Mutating a nanobody against a DUF1259 protein

The target is a DUF1259 domain-containing protein from Planococcaceae.

Target sequence: MSQLKETAIEVASLLDAEVEVTGETCLVKKKRQLNIHTDQNNFSCMLELDISFKKLKDNGHAMNIAEILLLPEELPAFTAAWSSFYRPLPVNFKQRCETNPNIVCLHLESMECPKDFAARLSAALQALEPLESIS

Starting nanobody, numbered sequentially rather than by an antibody scheme: QVQLQESGGGLVQPGGSLRLSCAASGFTLDVVAMSWVRQAPGEGREWVSSIFTDDDKPYYADSVKGRFTIARDNVKNTLYLLMDSLKSDDTAVYYCARVVELSPGRYKAYWGQGTQVTVSS

Modelled complex:
Amino acid sequence: MSQLKETAIEVASLLDAEVEVTGETCLVKKKRQLNIHTDQNNFSCMLELDISFKKLKDNGHAMNIAEILLLPEELPAFTAAWSSFYRPLPVNFKQRCETNPNIVCLHLESMECPKDFAARLSAALQALEPLESIS
Amino acid sequence: QVQLQESGGGLVQPGGSLRLSCAASGFTLDVVAMSWVRQAPGEGREWVSSIFTDDDKPYYADSVKGRFTIARDNVKNTLYLLMDSLKSDDTAVYYCARVVELSPGRYKAYWGQGTQVTVSS
């Protein structure tokens, strides 16, 4: 089992997402279906998350990149959970935020073990998903 | 469809032990890894341990290394987590997962419903 495949399998188990290894890149796509409730009606939308890691080194570090679509009202909770994760952010962490009127596109990148990046991302995403339904 | 059922959770005192089990049923796919992941209240998911099916080598998070043991029984299609020297920080819902290779280079995890472990003094 190659180190890249082992890392992809660990990430799949953390993000509950399909993971594809293509060459030396691992791609993760996840969709979030949101139910939006207004006084007048309910509707749903689909927000995508694109995650990748590449250039996996022998020490287990890789270049991790996430492109995350959020509703503007979700950004404070995501950011709070992202920054309060028990592992400190690596010094090479970078963040960019682009806003259209109703959508935030958050770009996150770091050089660290992909499972640490995925664990932090999982915690931040969980902060957005209050109990939706009883299972 | 693959179905996963965890069991063996419960209330235990610090320093105690538990054995978790995860039985699998349904169509057999190319399972490449089996894992335990836990989630404490209000926190994200934390990887605990994995075993890869090609060599049966176990891997552990630093927080549980030396205290937890992952094992599997291929005849019963069951994954185990033996937990010793339990601490309050180990309190969480524990999930088992099976990672399947759907096609070359494409992986998907299947999850159980979870079993609660509570370590209380």

Every structure and binding outcome here is a prediction, with no experimental measurement behind it.

The first variant combines V32K, L102R and Y107K. In the starting nanobody, Val32 in CDR1 and Tyr107 in CDR3 both rest on target Ile9, and Leu102 in CDR3 lies against target Glu18. Tyr107 also touches target Val21 and forms a backbone hydrogen bond with target Val19. The result is a far poorer predicted binder, with no reliable pose. Two lysines around a hydrophobic isoleucine are a plausible cause, though the three mutations cannot be separated.

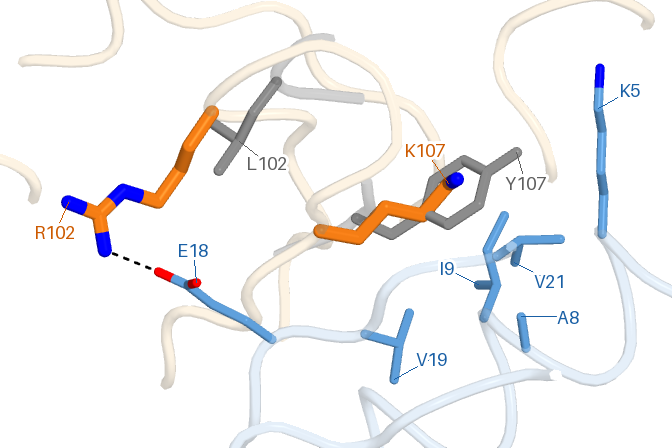
Y107K and L102R near target Lys5, Ala8, Ile9, Glu18, Val19 and Val21, with old side chains gray, new ones orange and target residues blue. Dashes in these pictures mark polar contacts in a single prediction; only those that persist from model to model count as bonds in the text.

The starting design remains the parent, meaning the best design so far, and now receives V32Y, F52N and L102R. Val32 and Leu102 touch target Ile9 and Glu18 respectively, while Phe52 in CDR2 covers Glu6 and Ile9 on a target helix. This too is a much poorer predicted binder. It cannot be placed with confidence, perhaps because two of the side chains around Ile9 change shape at once.

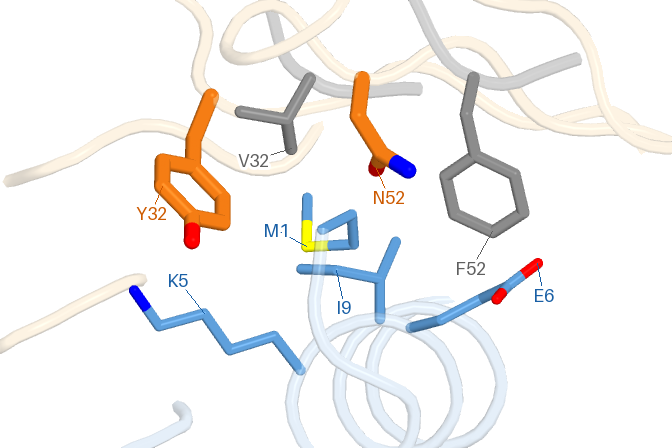
F52N and V32Y beside target Met1, Lys5, Glu6 and Ile9.

Y59N shortens a CDR2 tyrosine that only grazes target Glu6. The variant is a better predicted binder and becomes the parent. Asn59 makes no lasting contact in this model, so the contacts do not explain the gain.

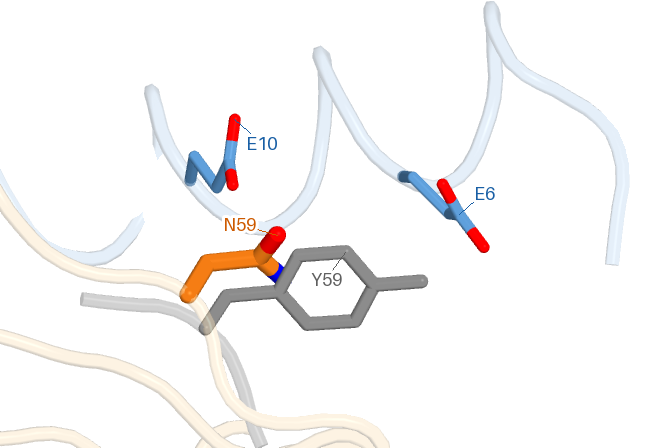
Y59N with target Glu6 and Glu10.

F52K puts a lysine in place of the CDR2 ring, which in this parent lies across target Met1, Glu6 and Ile9. That makes for a poorer predicted binder. Lys52 still touches Met1 and forms a salt bridge with Glu6, but it leaves Ile9, and the binder's framework Trp47 loses target Lys115. The new charge pair apparently does not repay the lost packing.

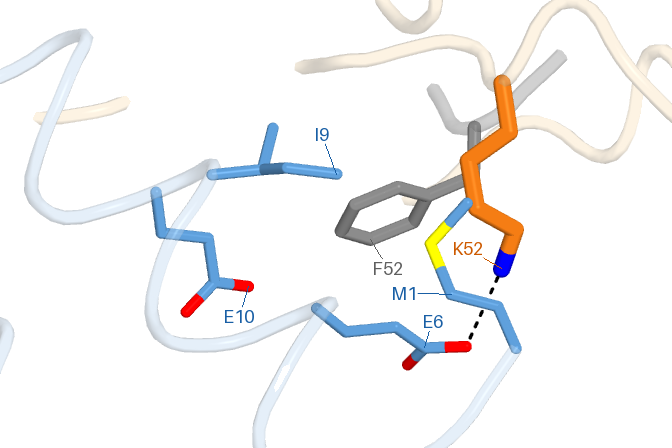
F52K among target Met1, Glu6, Ile9 and Glu10.

Also in CDR2, D54M replaces an aspartate that touches target Met1 and hydrogen-bonds to its backbone. Predicted binding is about the same, and the parent is kept. Met54 has no stable contact, which suggests that this bond to the tip of the target chain is worth little.

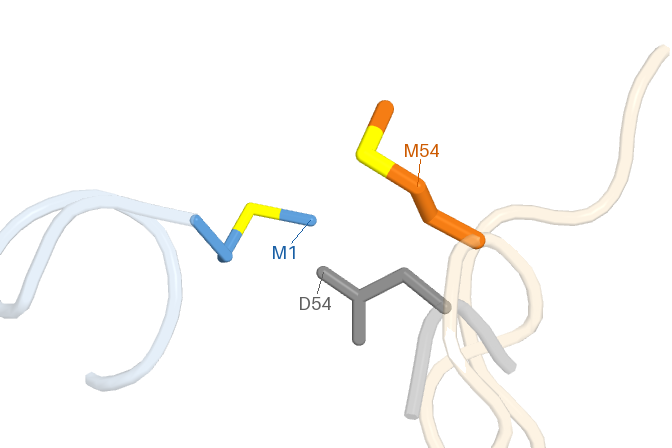
D54M next to target Met1.

Y107H changes the CDR3 tyrosine that now sits against target Ile9 and Val19, linking the target's helix to its strand. The variant is a far poorer predicted binder. His107 keeps the backbone hydrogen bond to Val19 and touches target Lys5 and Ile9, but no longer packs against Val19. A smaller, more polar ring probably fills this hydrophobic space less well.

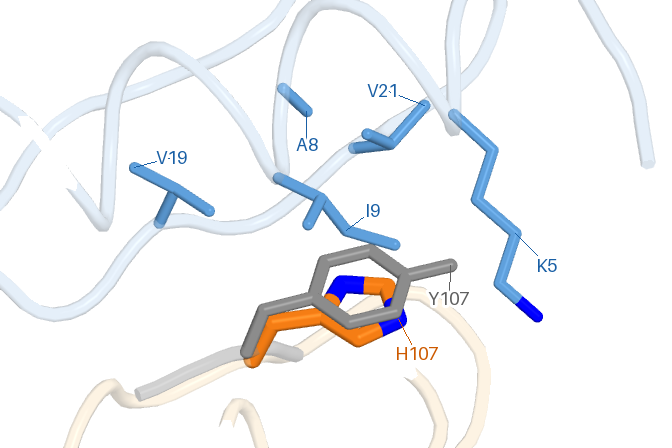
Y107H with target Lys5, Ala8, Ile9, Val19 and Val21.

F52W, V99I and Y107E together alter three binder residues that meet target Ile9: Phe52 from CDR2, and Val99 and Tyr107 from CDR3. Out comes a much poorer predicted binder, without a trustworthy pose. A negative charge beside target Ile9 and Val19 is one suspect, although the added bulk at the other two positions could also contribute.

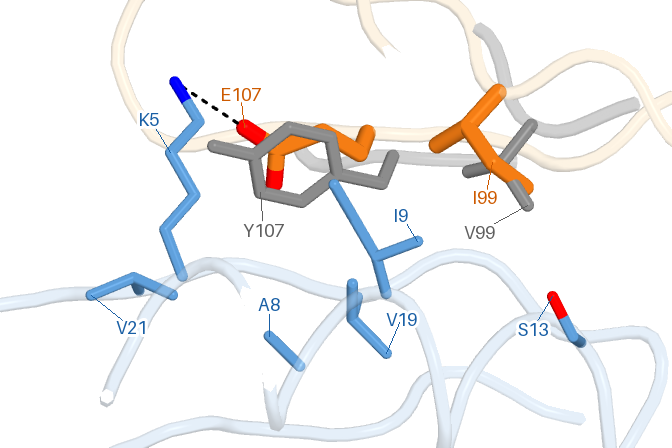
Y107E and V99I near target Lys5, Ala8, Ile9, Ser13, Val19 and Val21.

A109G removes a methyl group from CDR3, where the alanine brushes target Ala12, Ser13, Asp16 and Ala17. This is a better predicted binder, and the mutation joins Y59N in the parent. Gly109 only skims Ala12, but binder Val99 now packs against both Ala12 and Ser13. Losing the methyl may let the loop settle closer to the helix.

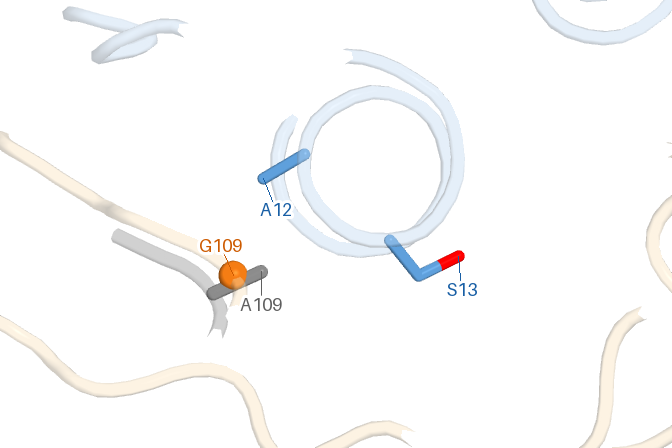
A109G beside target Ala12 and Ser13.

The next variant carries F52L, G105T and K108R. Phe52 covers target Met1, Glu6 and Ile9. In CDR3, Gly105 pairs its backbone with target Val21, while Lys108 forms a salt bridge with target Asp16 and leans on target Glu18. The combination is a far poorer predicted binder. Thr105 keeps the backbone bond and binder Tyr107 gains target Lys5, but Leu52 reaches only Glu6, and Arg108 loses the salt bridge and hardly meets Glu18. The losses at either 52 or 108 could be responsible.

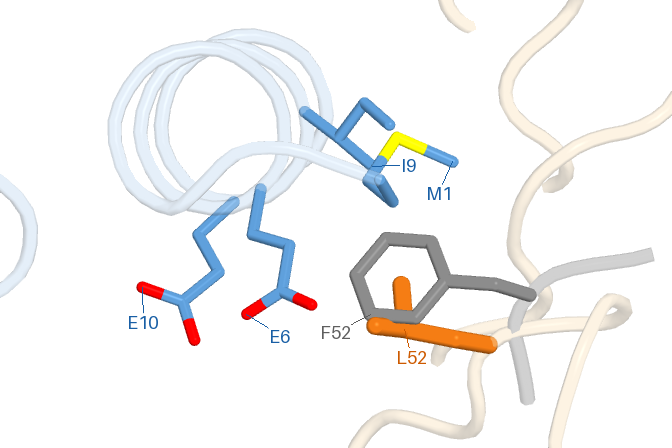
F52L with target Met1, Glu6, Ile9 and Glu10.

K108L, on its own, takes the charge from the lysine that pairs with target Asp16 and lies along target Glu18. It yields a much poorer predicted binder. Leu108 still touches Glu18 but cannot form the salt bridge, the likely reason for the drop at this acidic loop. The binder's framework Glu46 and Trp47 also lose target Tyr86 and Lys115, and new contacts from binder Ser35 and Tyr107 do not compensate.

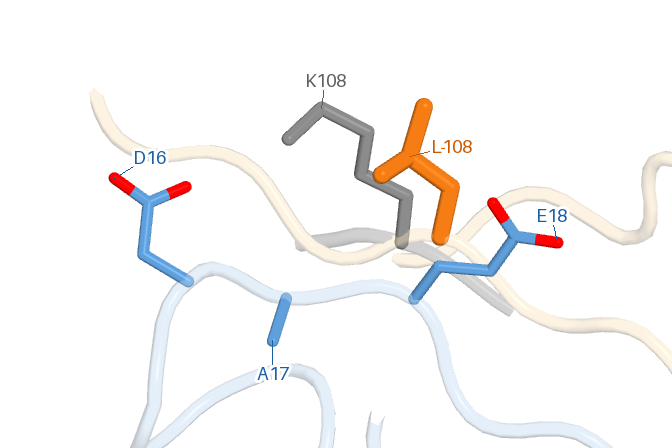
K108L against target Asp16, Ala17 and Glu18.

D56G strips the side chain from a CDR2 aspartate that has no regular partner on the target. The variant is neither a better nor a poorer predicted binder, and it is not kept. Gly56 has no partner either. Binder Glu46 and Trp47 lose target Tyr86 and Leu14, hinting that these two contacts are dispensable.

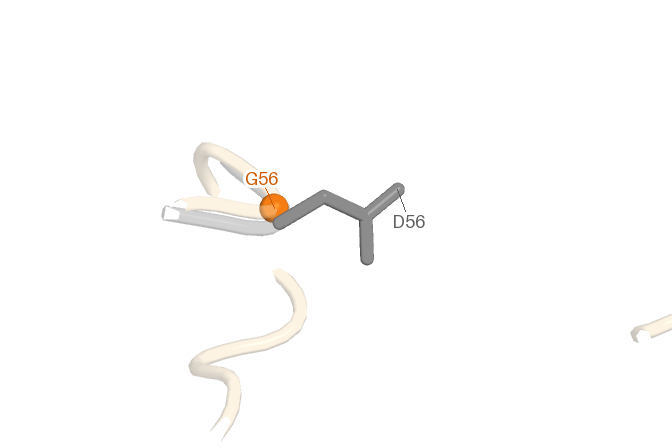
D56G, with no target residue near enough to draw.

At the base of CDR3, A97S adds a hydroxyl to an alanine that lightly touches target Ser13. The result is a poorer predicted binder. Ser97 does hydrogen-bond to Ser13, but binder Glu46, Trp47 and Lys108 lose their contacts with target Tyr86, Leu14 and Glu18, respectively. The new bond may not cover the cost of taking a hydroxyl out of water and shifting the fit.

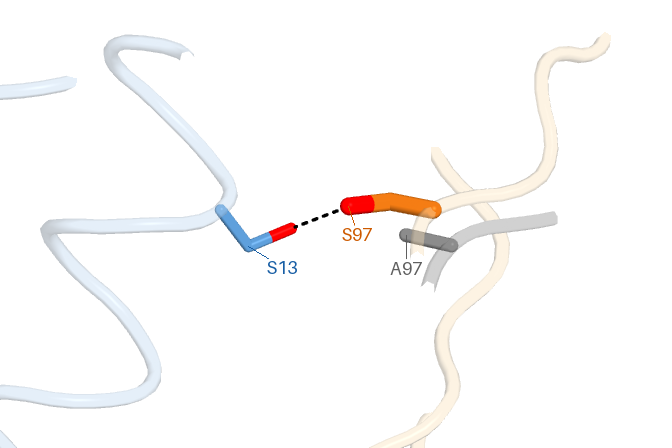
A97S next to target Ser13.

L29I, F52Y and K108L arrive together. Leu29 in CDR1 has no consistent target contact, Phe52 covers target Met1, Glu6 and Ile9, and Lys108 pairs with target Asp16. This variant is a poorer predicted binder than the parent. Ile29 stays off the target, Tyr52 holds Glu6 and Ile9, and Leu108 rests on target Ala17 and Glu18. Along the helix, binder Ala33, Trp47 and Asn59 gain contacts, while Val32 and Val99 give some up. Given how K108L fares alone, the missing salt bridge is the likeliest liability.

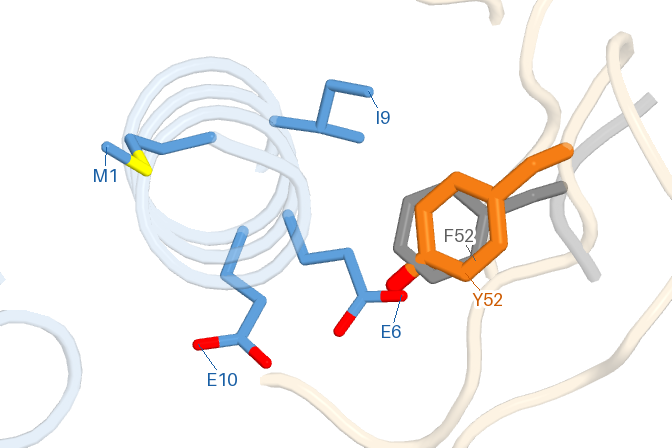
F52Y among target Met1, Glu6, Ile9 and Glu10.

F52R swaps the ring over target Met1, Glu6 and Ile9 for a long, positively charged side chain. Like the lysine version, it is a poorer predicted binder. Arg52 forms a salt bridge with Glu6 but retains none of the ring's packing, and binder Glu46 and Trp47 let go of target Tyr86 and Lys115. Covering Ile9 again seems to matter more than matching the nearby charge.

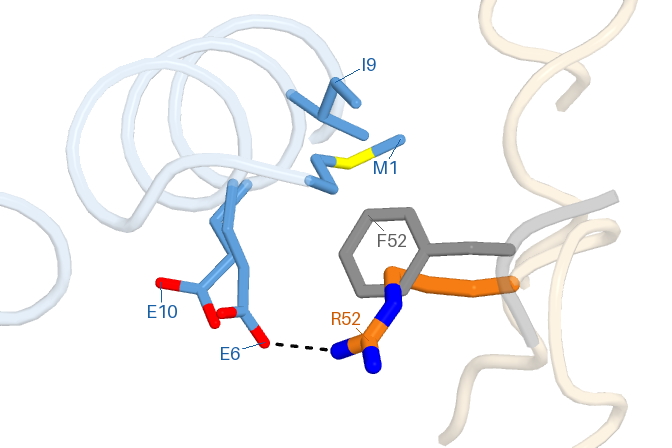
F52R with target Met1, Glu6, Ile9 and Glu10.

Another variant combines L29I, D30N and F52Y. Neither Leu29 nor Asp30 in CDR1 holds on to the target, while Phe52 spans target Met1, Glu6 and Ile9. It is a better predicted binder, and all three mutations pass into the parent. Tyr52 preserves the ring's contacts, and Ile29 and Asn30 stay out of the interface. Binder Ala33 takes over from Val32 on Ile9, Ser35 hydrogen-bonds to target Ser13, and Trp47 reaches target Glu10, though Val99 leaves target Ala12 and Ser13. The helix may sit more snugly this way, but no single mutation can be credited.

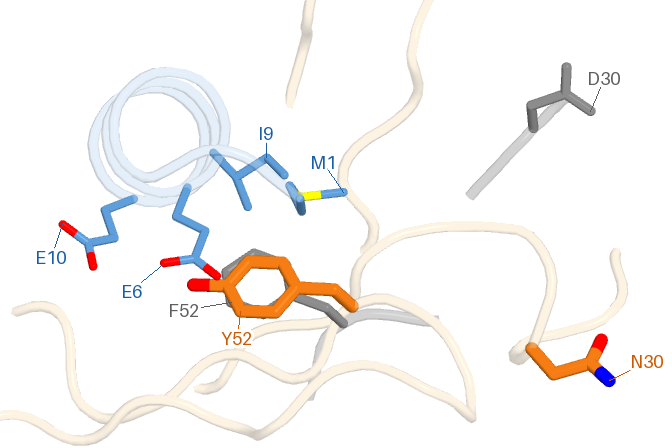
F52Y and D30N, shown with target Met1, Glu6, Ile9 and Glu10.

Y107N puts a small amide where the CDR3 tyrosine now rests on target Ala8 and Ile9 and pairs with the backbone of target Val19. A poorer predicted binder results. Asn107 keeps that pairing and adds a hydrogen bond to the Val19 backbone, but the helix contacts are gone. As with histidine, a polar replacement seems unable to stand in for the large ring.

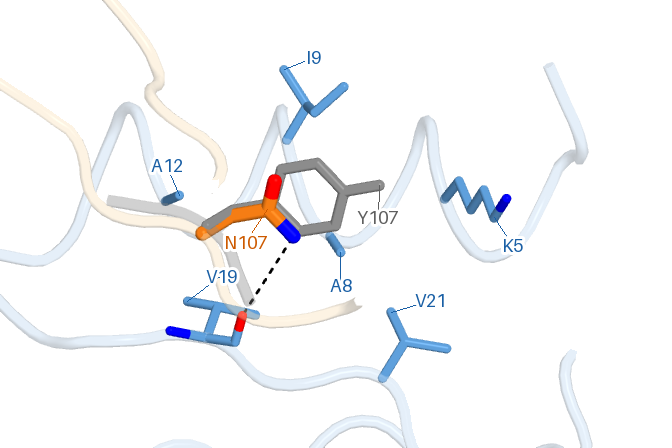
Y107N near target Lys5, Ala8, Ile9, Ala12, Val19 and Val21.

S35K lengthens the CDR1 serine that hydrogen-bonds to target Ser13. The variant is a far poorer predicted binder, even though Lys35 still bonds to Ser13 and adds a salt bridge with target Glu10. Its surroundings rearrange: binder Val32, Tyr52 and Val99 gain contacts, while Ala33, Val37 and Glu46 lose target Ile9, Ser13 and Tyr86. Lysine is probably too large, or too costly to bury, in this part of the interface.

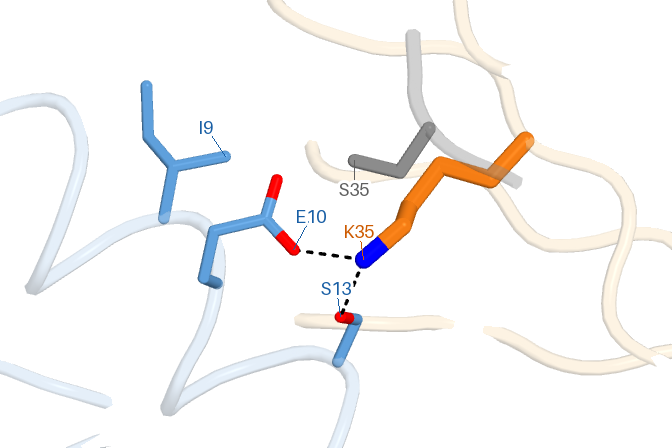
S35K beside target Ile9, Glu10 and Ser13.

S50E introduces an acid in CDR2, where the serine just reaches target Ile9 and Ser13. It gives a much poorer predicted binder, for which no dependable pose emerges. With no new contacts to inspect, a reasonable guess is that glutamate crowds the helix and is repelled by target Glu6 and Glu10.

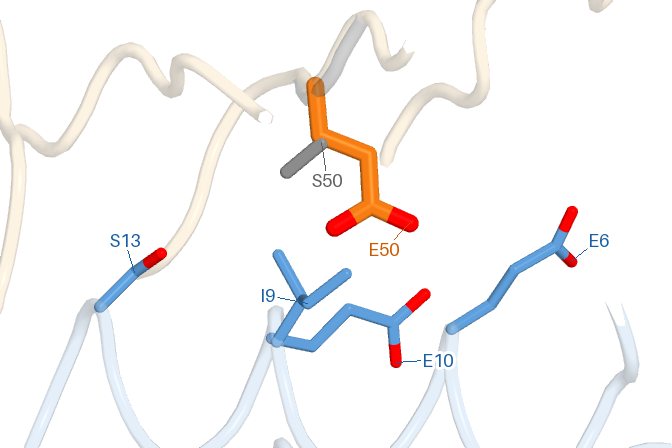
S50E laid onto the parent's pose, with target Glu6, Ile9, Glu10 and Ser13.

The best design overall carries L29I, D30N, F52Y, Y59N and A109G. It is a far better predicted binder than the starting nanobody, and its interface is modelled with confidence.

Final sequence: QVQLQESGGGLVQPGGSLRLSCAASGFTINVVAMSWVRQAPGEGREWVSSIYTDDDKPNYADSVKGRFTIARDNVKNTLYLLMDSLKSDDTAVYYCARVVELSPGRYKGYWGQGTQVTVSS

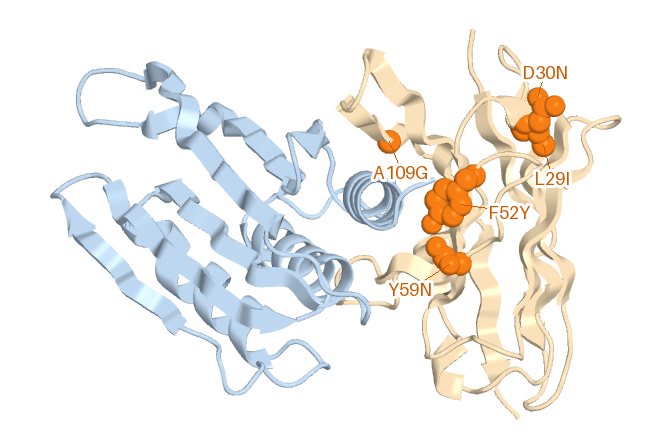
The whole final complex, with the target pale blue, the binder pale orange and the side chains that differ from the start as orange spheres.

The predictions favor a binder that surrounds target Ile9 with aromatic and small hydrophobic side chains: phenylalanine or tyrosine at 52 and tyrosine at 107, supported by Ala33 and Val99. They also favor a CDR3 that runs along the target's strand, with the backbones of Gly105 and Tyr107 bonded to target Val21 and Val19. Positive charge suits the target's acidic loop, where binder Lys108 pairs with Asp16 and binder Arg106, never mutated here, pairs with Glu18. The binder's framework Trp47 and Trp111, also untested, extend the packing around target Leu14, Lys115 and Asp16.

Near target Ala12 and Ser13, the models prefer small binder residues: serine at 35 and 50, alanine at 97 and glycine at 109. Asparagine is preferred to tyrosine at 59, and in the final model it hydrogen-bonds to target Glu6. The changes to avoid are long charged side chains at 35, 50 or 52, smaller polar residues at 107, and loss of the lysine at 108. In these predictions, a new salt bridge or hydrogen bond tends not to pay when it comes at the expense of existing packing.